# Fitting a minibinder to an SRPBCC domain protein

The target is an SRPBCC domain-containing protein from Alphaproteobacteria: MATTKAEQAFDTVTVSEVIPAPVAAVWRAWTLPEEKMTWWGRSENLKLVLCEMDVRVGGRYRYGMAADGDTEVSEAAHGCYRVVEEEKRLVYTWSWGGEEPSVRDTLVTVIFERVDANATRVTVTHERQPTKRVATIHTEGWTHMLADLVLHVENGPGEH

The starting design is a 64-residue minibinder: MHSEEVLELIDELEELARRAGSPRGRELLKQLEEYKNNPFDHFNFFFDFYFYWTVLKKEIKKKQ

The predicted pose of the binder on its target:
Amino acid sequence: MATTKAEQAFDTVTVSEVIPAPVAAVWRAWTLPEEKMTWWGRSENLKLVLCEMDVRVGGRYRYGMAADGDTEVSEAAHGCYRVVEEEKRLVYTWSWGGEEPSVRDTLVTVIFERVDANATRVTVTHERQPTKRVATIHTEGWTHMLADLVLHVENGPGEH
Amino acid sequence: MHSEEVLELIDELEELARRAGSPRGRELLKQLEEYKNNPFDHFNFFFDFYFYWTVLKKEIKKKQ
Repeated sequence: MATTKAEQAFDTVTVSEVIPAPVAAVWRAWTLPEEKMTWWGRSENLKLVLCEMDVRVGGRYRYGMAADGDTEVSEAAHGCYRVVEEEKRLVYTWSWGGEEPSVRDTLVTVIFERVDANATRVTVTHERQPTKRVATIHTEGWTHMLADLVLHVENGPGEH
Repeated sequence: MHSEEVLELIDELEELARRAGSPRGRELLKQLEEYKNNPFDHFNFFFDFYFYWTVLKKEIKKKQ
């Protein structure tokens, strides 16, 4: 039986995007449950139906999804906030899955950097990836999430 | 387009969908084909992958 050597680059995922909105608007879109439910989780068959976020150090968050027309809620992710620096930086743990995949206490850092009055660079660094497979899932997930955020601010109520 | 790793994930779901043979599985096969051609539309790796992986495995088990 041959053993494949694991790639070291999978430990950390980094995704970045410039969001065409002021930092305050991007911060609210990320941290207010009622707003986040309007934009995150775009899927043909699923939607975000549970969005609990206690955005303070030691606060917990939990995301739940459901299929269209279904009342049964499935957990998408949960975690705990470690750092909350308004309009600058969030750090929180990220867990999901059961025994396979088992994703526990991975670490997400979100940096919000003002580019100009109407543009914010958001950089997501997601550490402690357990496998290359999970790192791939997270890379695609964050890329998709940031694209949805761009669409949200272009079509929704941002500050101008 | 998609990396080899992403294509392997898609292949996993496609295999499960075919084995399930359910309406949900057939719809997922259509969605994955569209995602291969447009990676920023209709399929959300935070939501869809784990959900379908779990549900399709249950559907296959019920058929046995």

The site combines a target helix running through Arg133, Ile137, Glu140 and His144, strand residues including Leu46, Met65, Trp94 and Trp96, and loops, notably Trp40 to Asn45. The binder meets it mainly with helix 1, helix 3 and the loop leading into helix 3.

All structures and binding effects here are computed, so however plausible, they remain unmeasured predictions. Each round makes replacements in the working design, the best binder so far, and is judged against it.

## Helix 3 and its neighbours

Problem: What happens when the binder's loop histidine 42 goes to valine and phenylalanine 46, in helix 3, to methionine?

Solution: The predicted effect is neutral, and the working design stands. Met46 keeps most of the ring's target partners, including Trp94, His138 and Met145, but loses Trp40. Val42 rests against target Glu44 without histidine's backbone hydrogen bond. The replacements could both be harmless, or could cancel.

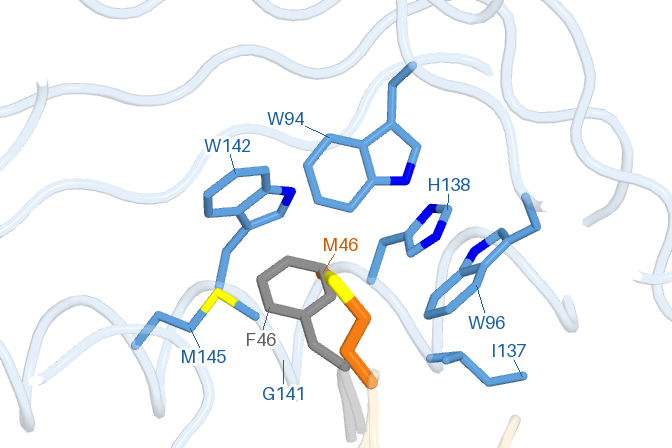
Phenylalanine 46 to methionine near target Trp94, His138 and Met145, with the old side chain gray, the new one orange and target residues blue. Dashes in these pictures mark polar contacts in a single prediction; some don't hold up in repeat predictions, and the text doesn't count them.

Problem: How does the binder fare with glutamate 34 to aspartate in helix 2 and phenylalanine 47 to valine in helix 3?

Solution: The modelled interface improves, and both replacements are kept. Shortening residue 34 removes a close approach to the like-charged target Glu44. Val47 still touches target Gly41, Leu46 and Met65, adding Ser43 while losing Trp40, Leu48 and Ala76. Less repulsion or an easier fit could explain the gain.

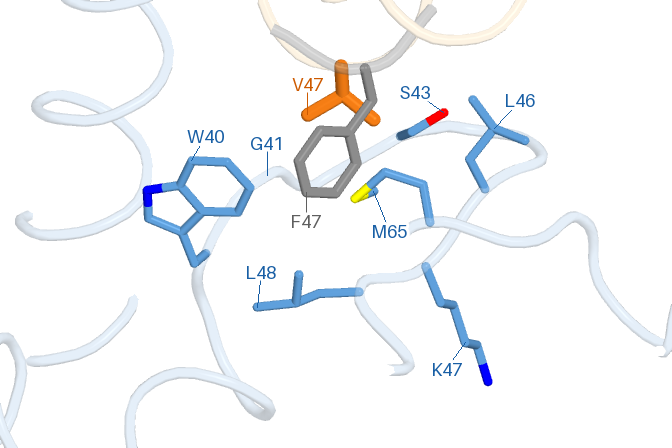
Phenylalanine 47 to valine among target Gly41, Ser43, Leu46 and Met65.

## Helix 1, the loop and helix 3

Problem: What follows from histidine 2 to isoleucine near the binder's start, valine 6 to phenylalanine in helix 1, and phenylalanine 45 to proline in the loop?

Solution: The predicted effect is positive, so all three enter the working design. Residue 2 has no lasting target partner in either form. The larger Phe6 covers target Thr136 as well as Glu140, and binder Ser3 gains a hydrogen bond to Glu140. Pro45 gives up target Ile137 and a backbone hydrogen bond to His144, lying against Glu140 and His144. This round cannot apportion the credit.

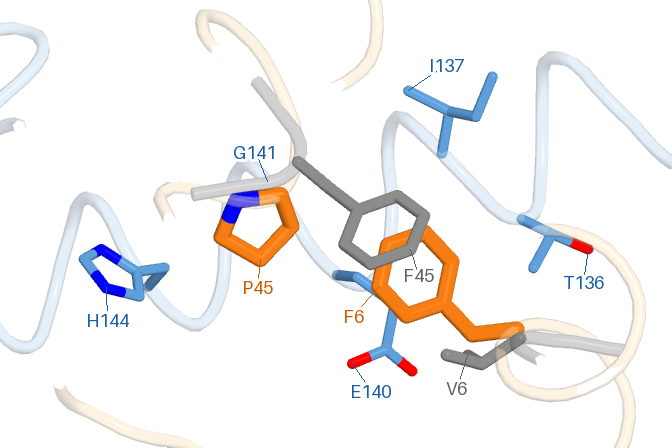
Phenylalanine 45 to proline and valine 6 to phenylalanine beside target Thr136, Glu140 and His144.

Problem: Where do loop asparagine 44 to tyrosine and phenylalanine 51 to tryptophan, in helix 3, take the binder?

Solution: The modelled interface deteriorates sharply, and both are dropped. Asn44 hydrogen-bonded to the backbone of target Arg42 and touched His144, whereas Tyr44 only leans on target Glu44. Residue 51 meets target Leu46 either way. The lost backbone bond is a plausible cause, though tryptophan's bulk may contribute.

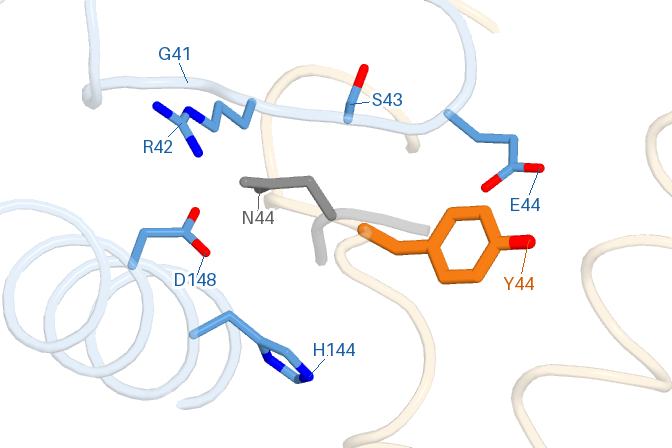
Asparagine 44 to tyrosine near target Arg42, Glu44 and His144.

Problem: What does valine 47 to phenylalanine, a reversal in the binder's helix 3, do alone?

Solution: Its predicted effect is negative, and valine stays. The ring reaches target Ala76 and Met145 but loses Leu46, while binder Phe46 loses target Trp40. This isolates a preference for valine, probably because the smaller side chain lets its neighbours settle.

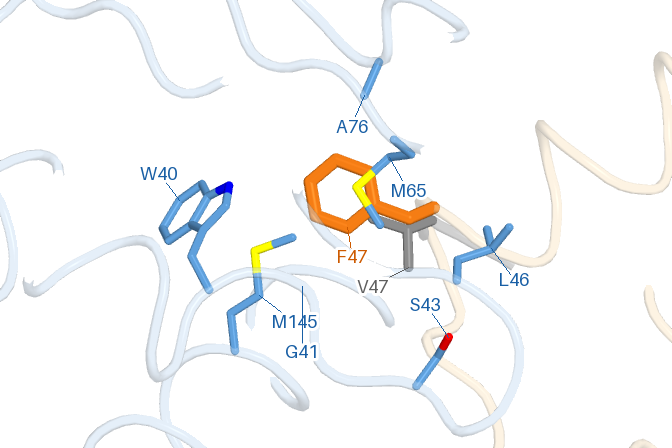
Valine 47 to phenylalanine among target Trp40, Leu46, Met65 and Ala76.

## Along the target helix

Problem: How does the binder respond to phenylalanine 6 to isoleucine in helix 1 and phenylalanine 40 to glycine in the loop?

Solution: The predicted effect is strongly negative, so neither is kept. Ile6 retains target Thr136 and Glu140. Phe40, however, covered target His144, Ala147 and Leu151 and made a backbone hydrogen bond to His144, which glycine merely grazes. Lost hydrophobic cover and a floppier loop may be responsible, but the pairing leaves that uncertain.

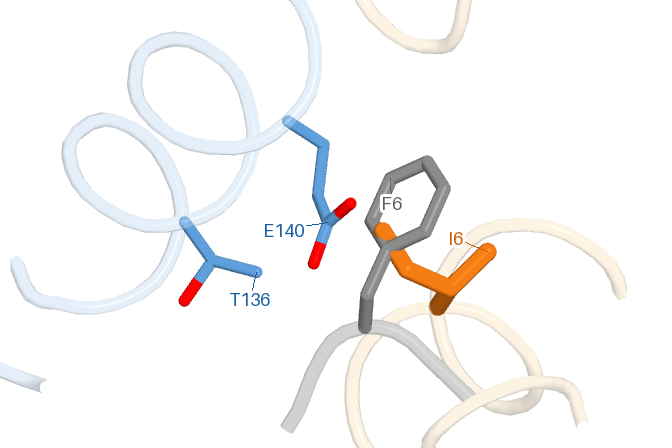
Phenylalanine 6 to isoleucine against target Thr136 and Glu140.

Problem: What about glutamate 5 to aspartate in the binder's helix 1, with loop phenylalanine 40 to leucine?

Solution: The modelled interface is about as good as before, and the working design is unchanged. Asp5 keeps target Thr136 and adds a salt bridge to Lys132. Leu40 holds target Ala147, loses His144 and Leu151, and makes its backbone hydrogen bond to Arg42 instead. A ring seems dispensable here.

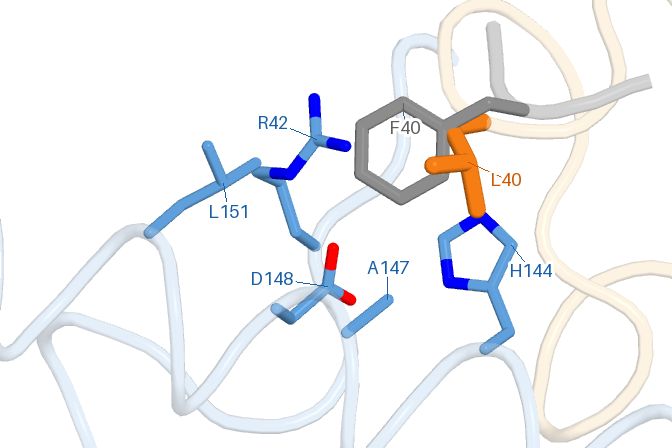
Phenylalanine 40 to leucine near target Arg42, His144 and Ala147.

Problem: What comes of leucine 9 to phenylalanine and glutamate 12 to tyrosine in the binder's helix 1, plus phenylalanine 49 to glutamate in helix 3?

Solution: The modelled interface deteriorates severely, and all are discarded. The binder can no longer be placed reliably, so its new contacts are unknown. Previously, Leu9 lay against target Arg133, Thr136 and Ile137, Glu12 formed a salt bridge with Arg133, and Phe49 covered Ile137. Crowding, a lost charge pair or a carboxylate beside hydrophobic Ile137 could each do harm.

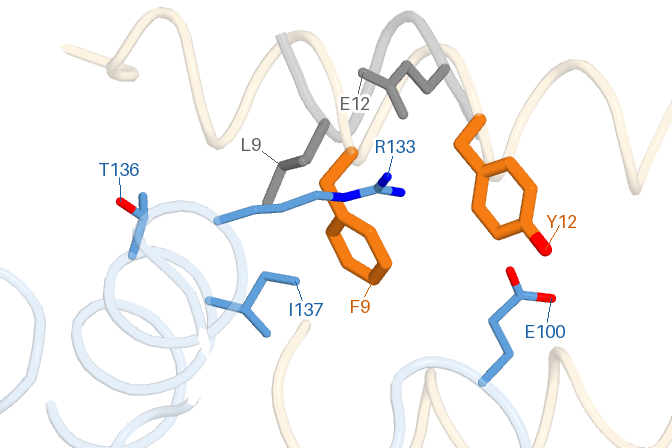
Leucine 9 to phenylalanine and glutamate 12 to tyrosine near target Arg133, Thr136 and Ile137.

## The tryptophan-lined pocket and its rim

Problem: How do phenylalanine 46 to alanine and tyrosine 50 to phenylalanine play out in the binder's helix 3?

Solution: The predicted effect is negative, and the pair is set aside. Phe46 reached target Trp40, Trp94, Trp96 and His138, while alanine only skims Ile137, His138 and Gly141. Phe50 stays against target Trp96 but lacks the hydroxyl that bonded to the Gly97 backbone. An underfilled pocket seems likely, though the missing hydroxyl may matter too.

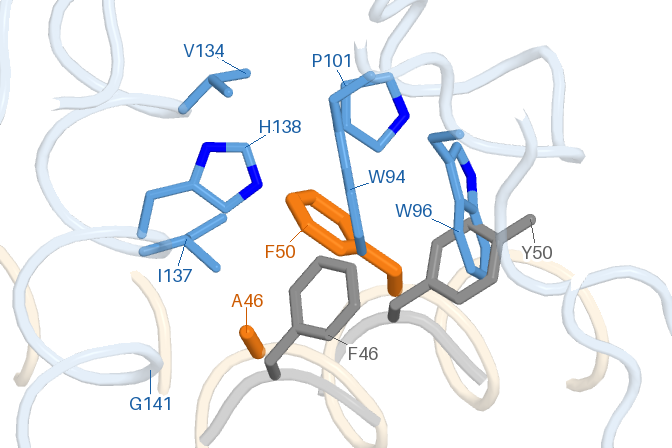
Tyrosine 50 to phenylalanine and phenylalanine 46 to alanine near target Trp94, Trp96 and His138.

Problem: What does histidine 42 to valine do by itself in the binder's loop?

Solution: The modelled interface deteriorates greatly, so histidine remains. Its hydrogen bond to target Glu44 gives way to simple contact, and valine has no polar group to offer a carboxylate. The first round showed no net penalty, but it had a second replacement and a different working design.

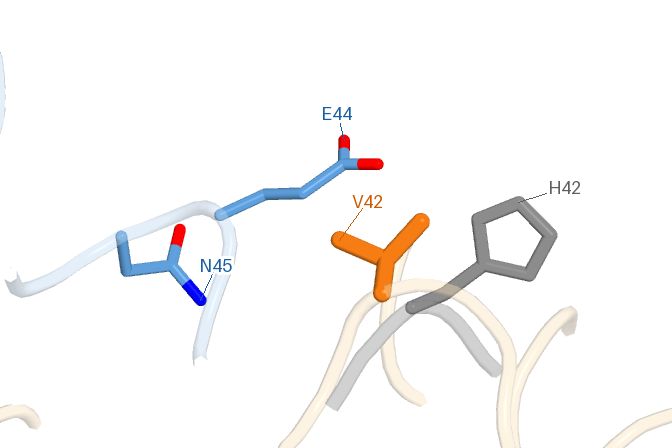
Histidine 42 to valine beside target Glu44 and Asn45.

Problem: What results from valine 47 to isoleucine and tryptophan 53 to serine, both in the binder's helix 3?

Solution: Together they have a negative predicted effect and are not retained. Ile47 touches the same target residues as valine: Trp40, Gly41, Leu46 and Met65. Ser53 loses tryptophan's contact with target Arg133. That is the clearer loss, although isoleucine's extra carbon cannot be ruled out.

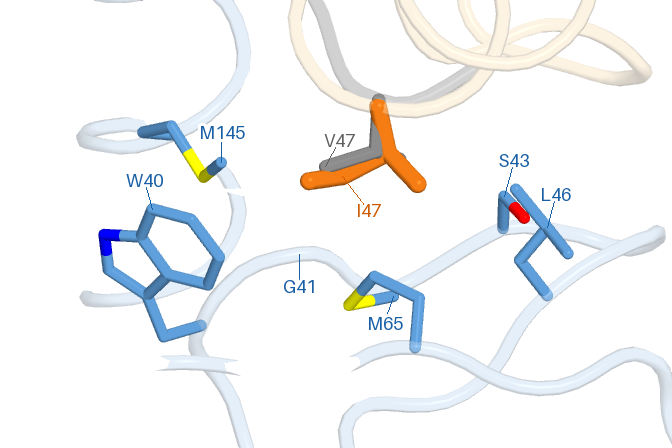
Valine 47 to isoleucine among target Trp40, Gly41, Leu46 and Met65.

## The binder loop and the start of helix 3

Problem: How does the binder do with glutamine 31 to isoleucine in helix 2 and loop phenylalanine 40 to leucine?

Solution: The modelled interface improves, and both carry forward. Ile31 forfeits a hydrogen bond to target Asn45 and hardly reaches the target. Leu40 touches target His144 and Ala147, loses Leu151, and shifts its backbone hydrogen bond from His144 to Arg42. Binder Asp41 gains a salt bridge to Arg42. The loop may sit better, but leucine brought no net gain alongside Asp5, so it cannot take sole credit.

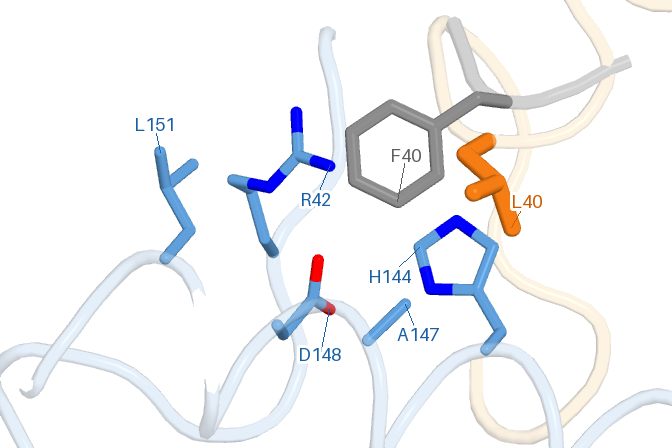
Phenylalanine 40 to leucine beside target Arg42, His144 and Ala147.

Problem: What does phenylalanine 46 to methionine do alone in the binder's helix 3?

Solution: The predicted effect is positive, and Met46 joins the working design. It keeps target Trp94, His138 and Met145, trading Gly141 and Trp142 for Ile137. Elsewhere, binder Arg24 gains a salt bridge to target Asp70, although Leu40 loses some packing. A flexible hydrophobic chain may fit this pocket better than a rigid ring, and in the first round Val42 may have masked that benefit.

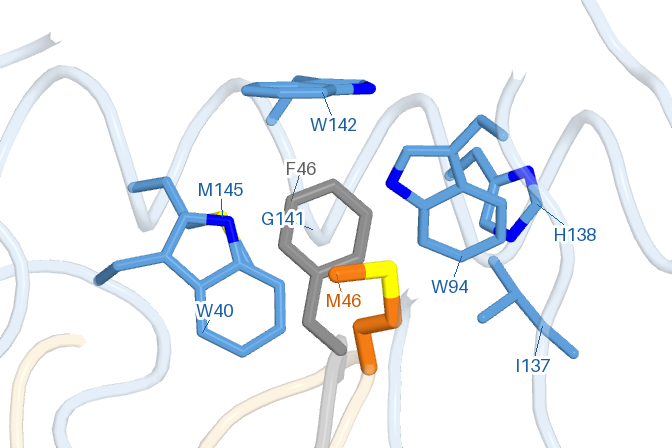
Phenylalanine 46 to methionine among target Trp94, Ile137, His138 and Met145.

Problem: What happens when the binder's loop histidine 42 goes to valine while tyrosine 50, in helix 3, goes to phenylalanine?

Solution: The modelled interface deteriorates, and neither is adopted. Val42 keeps a backbone hydrogen bond to target Asn45 but loses those to Glu44. Phe50 still meets target Trp96, Pro101 and Ile137, but has no hydroxyl to bond with His138. Either polar loss could count.

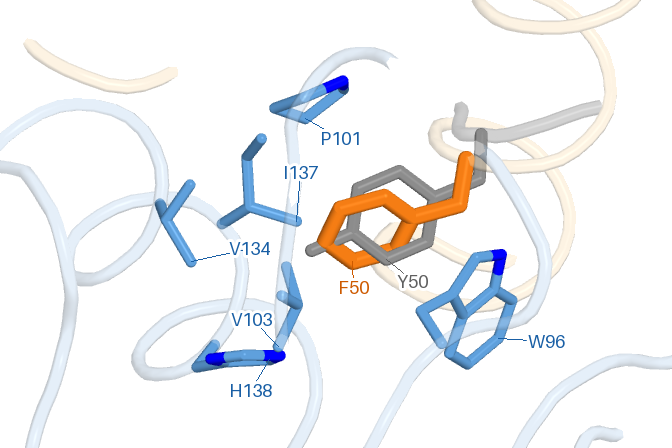
Tyrosine 50 to phenylalanine near target Trp96, Pro101, Ile137 and His138.

Problem: And how does histidine 42 to valine fare alone in this working design?

Solution: The predicted effect is negative, so histidine stays. The bonds to target Glu44 vanish again, as does binder Leu40's backbone bond to target Arg42. Valine therefore suffices for a setback, leaving the worth of the binder's Tyr50 hydroxyl unresolved.

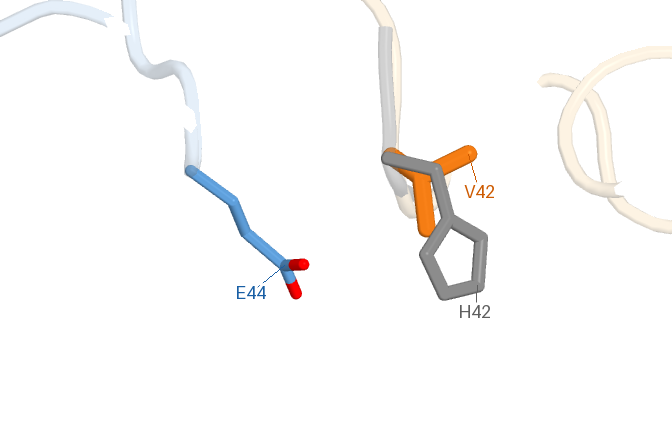
Histidine 42 to valine next to target Glu44.

Problem: What is the effect of proline 45 to phenylalanine, restoring the binder's original loop residue?

Solution: The modelled interface deteriorates steeply, and proline is retained. Pro45 nestled against target Glu140, Gly141 and His144, while the phenyl ring meets only Ile137. Binder Ser3 and Leu40 also lose hydrogen bonds to the target. Proline probably suits this spot by being compact and stiffening the entry to helix 3.

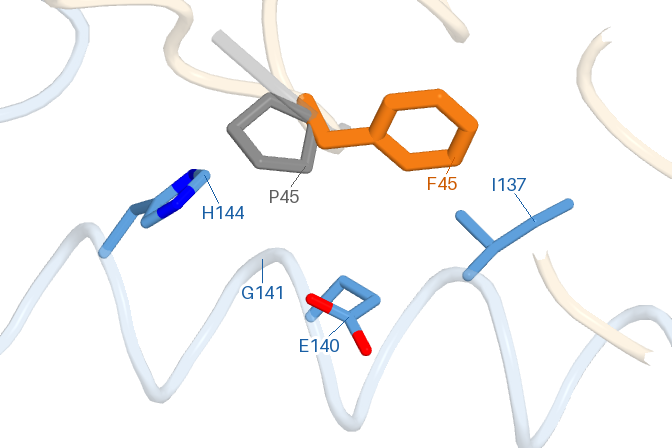
Proline 45 to phenylalanine near target Ile137, Glu140, Gly141 and His144.

## What the target wants

The best design overall emerges from round 13, with a confidently modelled interface that is predicted to be far better than the starting one: MISEEFLELIDELEELARRAGSPRGRELLKILEDYKNNPLDHFNPMVDFYFYWTVLKKEIKKKQ

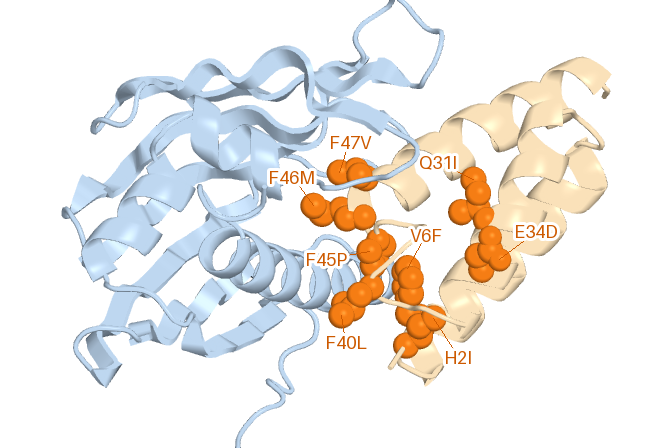
The whole final complex, with the target pale blue, the binder pale orange and side chains that differ from the start as orange spheres.

The predictions favor a compact hydrophobic core on the binder: proline at 45 against the target helix, methionine at 46 beside target Trp94 and Met145, and valine at 47 beside target Leu46 and Met65. Each beats phenylalanine in a single replacement. They also favor histidine over valine at binder position 42, facing target Glu44.

Support elsewhere comes from combined replacements and is less certain. It points to hydrophobic binder residues Phe6, Leu9 and Phe49 around target Ile137, an acid at 12 for target Arg133, and a small polar residue at 44 for the target Arg42 backbone. Leucine or phenylalanine appears to suit binder position 40, and aromatics 50 and 53.

The predictions argue most directly against phenylalanine at binder positions 45 and 47 and valine at 42. More tentatively, they discourage stripping 40, 46 or 53 to a tiny side chain, adding bulk at 9, 12, 44 or 51, and placing a charge at 49.